Designing a minibinder against a MerR family regulator

The site on this MerR family transcriptional regulator from Rhodobacterales poses a mixed chemical problem. Aliphatic and aromatic side chains lie among arginines and a lysine, so a binder must cover greasy surface while accommodating charges that would otherwise sit comfortably in water.

Our starting point is a 63-residue minibinder that meets the site with two helices. Each mutant is built on the best design so far, the incumbent, and compared with it. Every structure and outcome here is a computed prediction, not a laboratory measurement.

Target sequence: MMIGEFARAAGLSIYTVRFYEKIGLIPAPPRDAGGRRVYSDDSLGWIRFLKQLNATGMKQADRVRYAALRLQGEATYTERRKMLEAHYDKIRADLTALQKTSDLMQSKISLYQRLEAELAASEKDNNND

Starting binder: DLRKKFEEFDKEYEEFDKESEEFERRKKNGELTKEQIEEFKKKQDRFLEKMDEIIDLKLKLAQ

Predicted structure:
Amino acid sequence: MMIGEFARAAGLSIYTVRFYEKIGLIPAPPRDAGGRRVYSDDSLGWIRFLKQLNATGMKQADRVRYAALRLQGEATYTERRKMLEAHYDKIRADLTALQKTSDLMQSKISLYQRLEAELAASEKDNNND
Amino acid sequence: DLRKKFEEFDKEYEEFDKESEEFERRKKNGELTKEQIEEFKKKQDRFLEKMDEIIDLKLKLAQ
């Protein structure tokens, strides 16, 4: 697909697609007979993966490094695995912290539900009196 | 001077982006001839060259 269609499918600007290519986040796409870049569905899958790494807090320098290692093929499997393991550990820690906050919110919501019921009961007693 | 060059490029990019979106819409709907498609592809090629030069310059300045 042409760069405009690819950018829209990826949820990126054309500028960002070109910038990603220049800094090595995505490989240079193959070119057609007219010398124009042809972006593939495989490239969309790669962009979606990079978006997940970014959304979960992997820094741009690390994403660029991971992309560079990927281009080197099987020789870098171990280093790529170690990078993803470190990121996975971070994600696991974030999930634990978020679960703790969720539990706290449930407790606070329950507290206010009780306080509201108590206030409503107090208001009813005052009106009967 | 460089700030003025980047500002002019940003304005040009906004216009190009609107044209690109309209082109893709019309192409999808079968509204364009093969000649019109090729004409836009040549326009896109020229603009992408300009964009690449701007990106290269910005990356060099970040060194």
């Amino acid at each position: 697909m042409m760069i405009g269609e690819f950018a829209r499918a990826a949820g990126l600007s054309i500028y960002t697609v070109r910038f990603y290519e220049k800094i090595g986040l995505i490989p240079a796409p193959p070119r057609d007979a007219g010398g124009r870049r042809v972006y593939s569905d495989d490239s969309l899958g790669w962009i979606r993966f990079l978006k997940q790494l970014n959304a979960t807090g992997m820094k741009q320098a690390d994403r660029v490094r991971y992309a560079a290692l990927r281009l080197q093929g099987e020789a870098t499997y171990t280093e790529r695995r170690k990078m993803l393991e470190a990121h996975y550990d971070k994600i696991r820690a974030d999930l634990t912290a978020l679960q703790k906050t969720s539990d706290l919110m449930q407790s606070k919501i329950s507290l206010y539900q009780r306080l509201e019921a108590e206030l409503a009961a107090s208001e009813k007693d005052n009106n009967n009196d | 001077d460089l700030r003025k060059k980047f500002e002019e490029f940003d304005k040009e990019y906004e216009e190009f982006d609107k044209e690109s979106e309209e082109f893709e819409r019309r192409k999808k709907n079968g509204e364009l001839t093969k000649e019109q498609i090729e004409e836009f592809k040549k326009k896109q090629d020229r603009f992408l060259e300009k964009m690449d030069e701007i990106i290269d310059l910005k990356l060099k300045l970040a060194q």

1. Problem: Binder I55, on helix 2, packs against target Y15, R18, F19 and K22. True or false: I55Y would boost predicted affinity. Solution: False; it falls sharply. The mutant has no reliable bound pose, probably because a spot enclosed by four side chains has little room for a tyrosine ring.

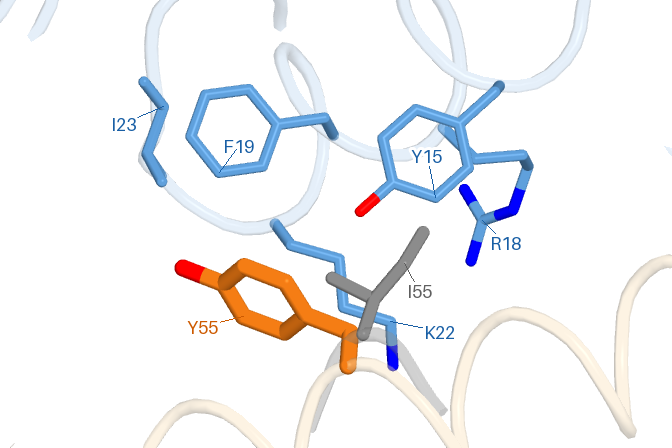
I55Y laid onto the earlier design's pose by target Y15, R18, F19 and K22, with the old side chain gray, the new one orange and target residues blue. Dashes in these pictures mark polar contacts in a single prediction; the text goes by what most predictions agree on, which may be fewer bonds.

2. Problem: Binder K42, on helix 2, only grazes target R36. How should K42E rank against the incumbent? Solution: Above it in predicted binding, so it becomes the incumbent. E42 also just brushes R36, so contacts don't explain the gain. Swapping a positive charge for a negative one near an arginine may help at a distance.

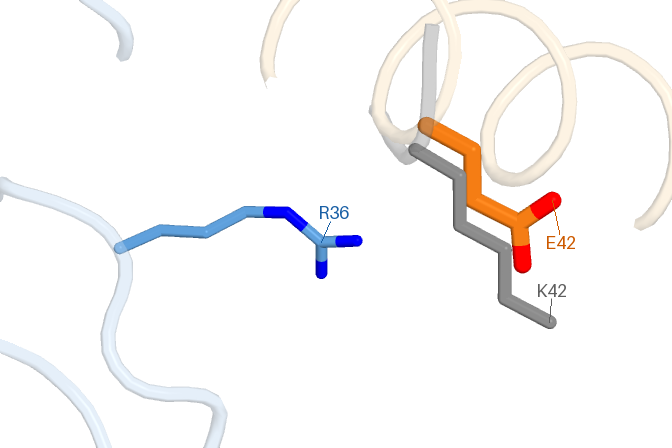
K42E beside target R36.

3. Problem: Binder E24, on helix 1, rests on target G4 and E5. Does E24K improve on the incumbent? Solution: No, predicted binding declines steeply, and no convincing complex forms. Lysine might seem a good partner for target E5, but target R8 is also close and may repel it.

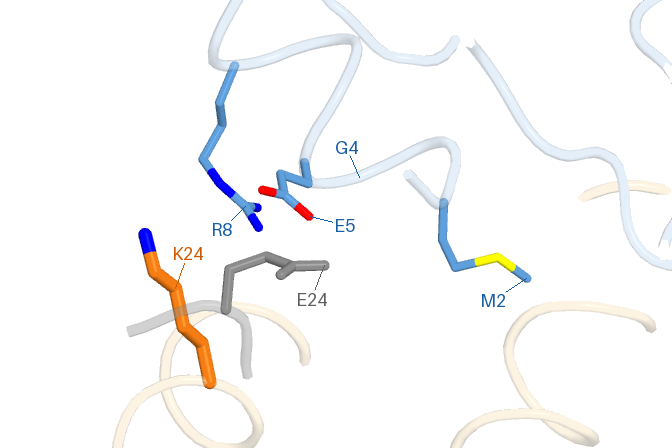
E24K near target G4, E5 and R8.

4. Problem: Binder D56, on helix 2, packs against target K22 and forms a salt bridge with it. What is the effect of D56W? Solution: Strongly unfavourable: modelled binding suffers, and the binder's placement becomes uncertain. Tryptophan cannot keep the salt bridge, and its bulk may add to the damage.

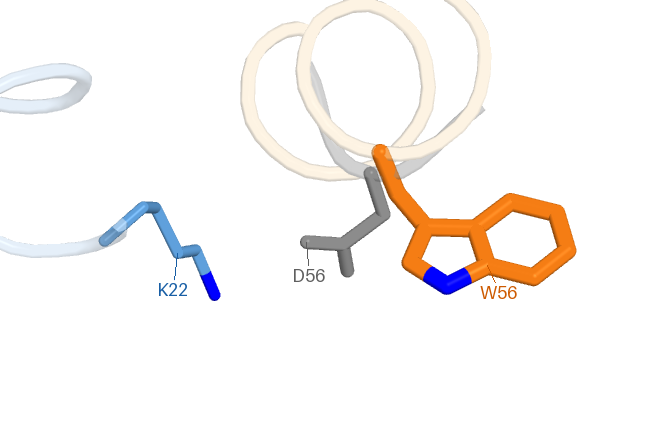
D56W beside target K22.

5. Problem: Binder E38, on helix 2, makes a salt bridge with target R36. Does E38R reduce affinity? Solution: Yes, predicted affinity drops a long way, leaving no dependable pose. The likely cause is that an attractive pair becomes two arginines repelling each other.

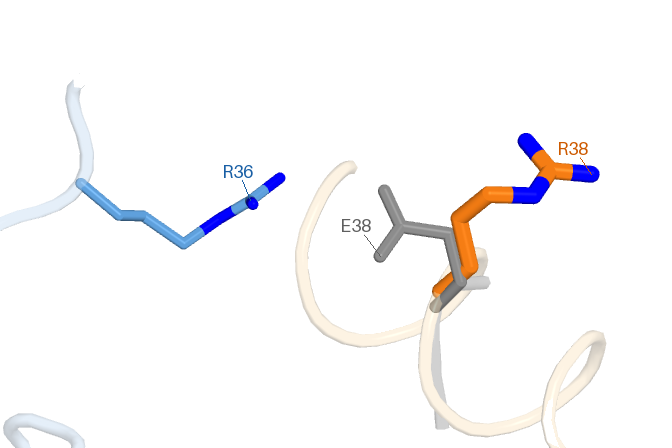
E38R beside target R36.

6. Problem: Binder L48, on helix 2, packs against target I3. Is L48V a better binder, a worse one, or equivalent? Solution: Worse, as modelled. V48 touches target R18 instead of I3. Binder D52 gains a salt bridge with target R37, but helix 1 loses packing on target G4, E5 and Y15. Valine may be too short to reach I3, letting the binder shift.

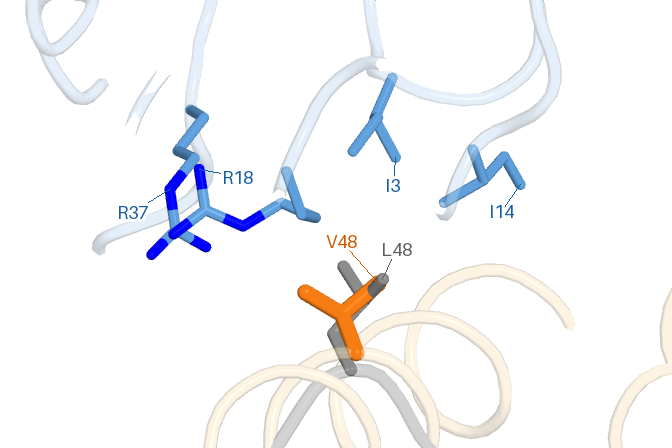
L48V among target I3, I14, R18 and R37.

7. Problem: Binder Q44, on helix 2, also lies against target I3. True or false: Q44F would raise predicted affinity. Solution: False; it stays about level, and the incumbent stands. F44 reaches both I3 and I14 on the target, and binder D52 pairs with target R37, but binder E24 comes off target G4 and E5. The gains and losses may cancel.

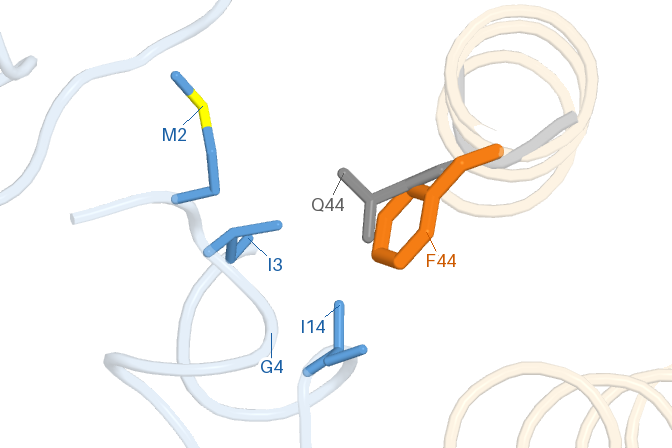
Q44F near target M2, I3, G4 and I14.

8. Problem: Binder E24 sits on target G4 and E5, and binder I55 among target Y15, R18, F19 and K22. Where should E24K/I55V rank? Solution: Far below the incumbent in predicted binding, without a trustworthy pose. E24K does this on its own, so we cannot tell whether valine is tolerated at position 55.

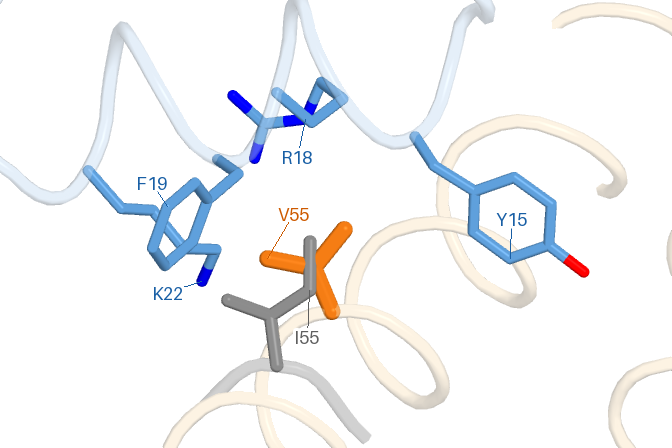
I55V among target Y15, R18, F19 and K22.

9. Problem: On helix 2, binder K58 skims target Y15, while binder L59 packs against target F19 and I23. Does K58N/L59W bind better than the incumbent? Solution: No, predicted binding declines heavily, and the model cannot settle on a complex. Tryptophan may overfill the leucine's place, but the two edits cannot be judged separately.

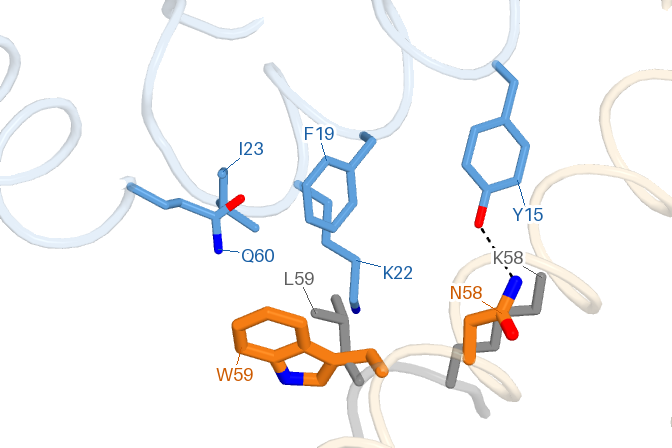
K58N/L59W near target Y15, F19, K22 and I23.

10. Problem: Binder M51, on helix 2, packs against target I14, Y15 and R18. How would you characterise M51S? Solution: Very unfavourable: computed binding suffers, and no credible pose remains. A small, polar serine probably leaves bare the surface that methionine covers.

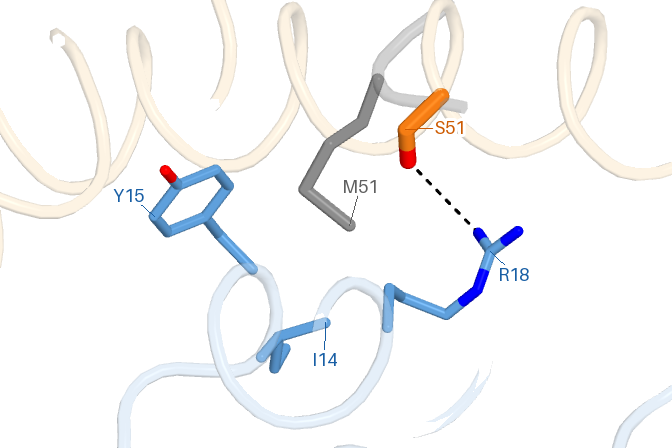
M51S among target I14, Y15 and R18.

11. Problem: Binder S20, on helix 1, lightly touches target G4 and I14, and binder M51 lies on target I14, Y15 and R18. Does S20Y/M51Q lower affinity? Solution: Yes, predicted affinity decreases greatly. Y20 packs on target G4 and R8, while Q51 keeps I14 and Y15 and hydrogen-bonds to the I14 backbone. However, position 51 loses target R18, and packing by binder E24 and K41 on target G4, E5 and M2 disappears. Either the added bulk or the added polarity could be responsible.

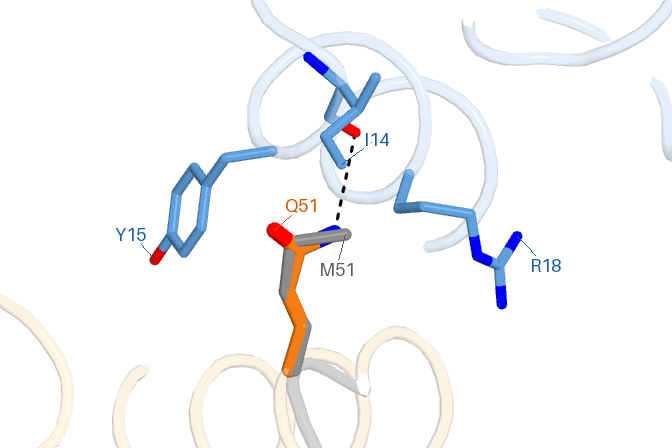
M51Q among target I14, Y15 and R18.

12. Problem: Binder M51 spans target I14, Y15 and R18. Is M51F better, worse or equivalent? Solution: Much worse in predicted binding, with no well-defined pose. Since both serine and phenylalanine fare badly, this spot seems to need a particular shape as well as hydrophobicity, which methionine's flexible chain may supply.

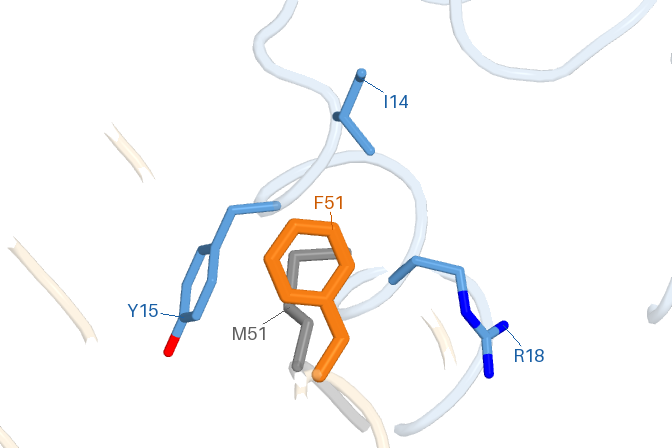
M51F among target I14, Y15 and R18.

13. Problem: Binder Q44 rests against target I3. True or false: Q44E would boost predicted affinity. Solution: True, it goes up, and the incumbent now carries K42E/Q44E. E44 keeps the I3 contact, binder F40 packs on target M2, and binder D52 pairs with target R37. That pair also appears with L48V and Q44F, so it is unlikely to be the whole explanation. Extra negative charge may suit this arginine-rich site.

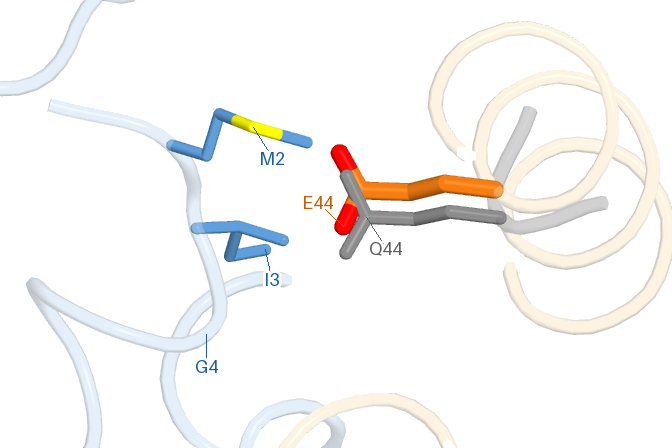
Q44E near target M2, I3 and G4.

14. Problem: In this incumbent, binder E24 packs on target G4 and E5, hydrogen-bonds to the E5 backbone and forms a salt bridge with target R8. How should E24Q rank? Solution: About level in predicted binding, so the incumbent stays. Q24 keeps only the packing on E5. The acid seems dispensable, perhaps because its attraction to R8 is offset by repulsion from E5.

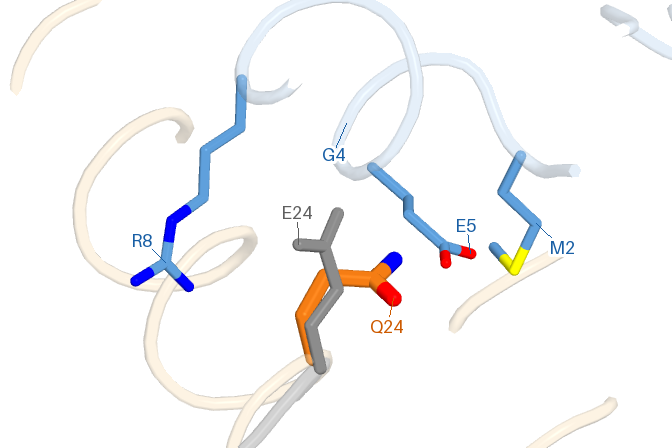
E24Q near target G4, E5 and R8.

15. Problem: Binder L59 covers target F19 and I23. Does L59A improve on the incumbent? Solution: No, predicted binding declines markedly. A59 makes no lasting contact, and binder D52 and D56 stop packing on target K22. Leucine's reach appears to anchor this end of helix 2.

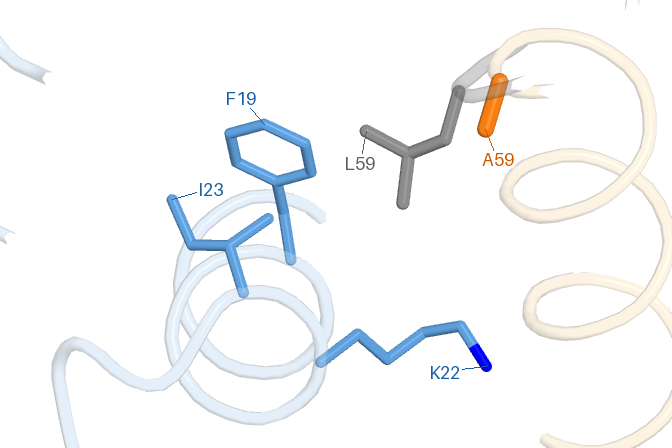
L59A near target F19, K22 and I23.

16. Problem: Binder E24 contacts target G4, E5 and R8, and binder K41, on helix 2, packs against target M2 and R36. What is the effect of E24L/K41Y? Solution: Favourable: predicted binding improves, and both edits are kept. L24 packs on all three of the glutamate's partners, while Y41 keeps M2 and R36 and hydrogen-bonds to target E5. Binder D17, K27 and D45 gain polar contacts with target R8, E5 and R37, respectively, although binder F16, F23 and F40 lose packing on target I14 or M2. Neutral side chains may fit these mixed charges better, but neither edit can be credited alone.

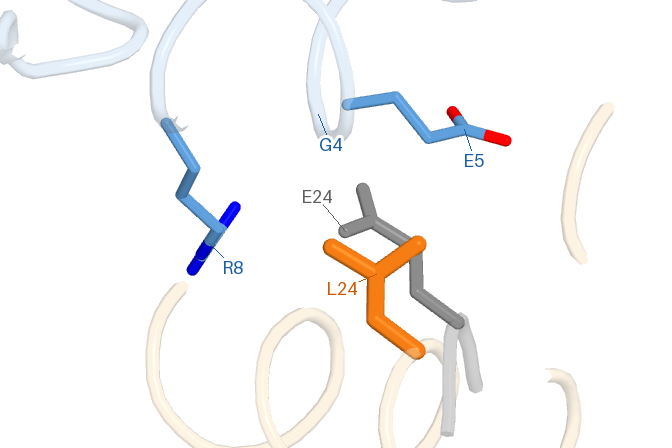
E24L against target G4, E5 and R8.

The best design overall is E24L/K41Y/K42E/Q44E. It has a confidently modelled interface and is predicted to bind far better than the starting design.

Final binder: DLRKKFEEFDKEYEEFDKESEEFLRRKKNGELTKEQIEEFYEKEDRFLEKMDEIIDLKLKLAQ

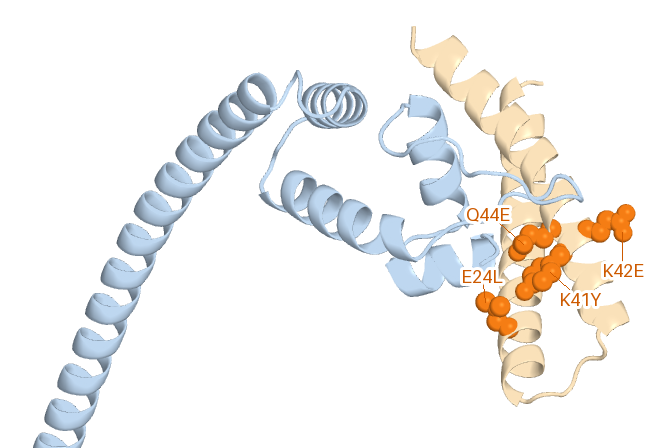
The final complex, with the target pale blue, the binder pale orange and side chains that differ from the start as orange spheres.

What does this target want from a binder? The predictions favour a closely fitted hydrophobic strip on helix 2: L48 against target I3, M51 across target I14, Y15 and R18, I55 among target Y15, R18, F19 and K22, and L59 on target F19 and I23. On helix 1, binder F9 and Y13 also cover target Y15, though neither is tested here.

Around that strip, the predictions favour acids. Binder E38 pairs with target R36, D45 and E49 with target R37, D52 with target R18 and R37, and D56 with target K22. Glutamates at binder positions 42 and 44 help without salt bridges of their own. Near target E5, the favoured combination is leucine at binder position 24 with tyrosine at 41.

The changes to avoid, by these predictions, are shortening binder residues 48, 51 or 59, placing aromatic rings at 51, 55 or 56, and introducing a positive charge at 24 or 38.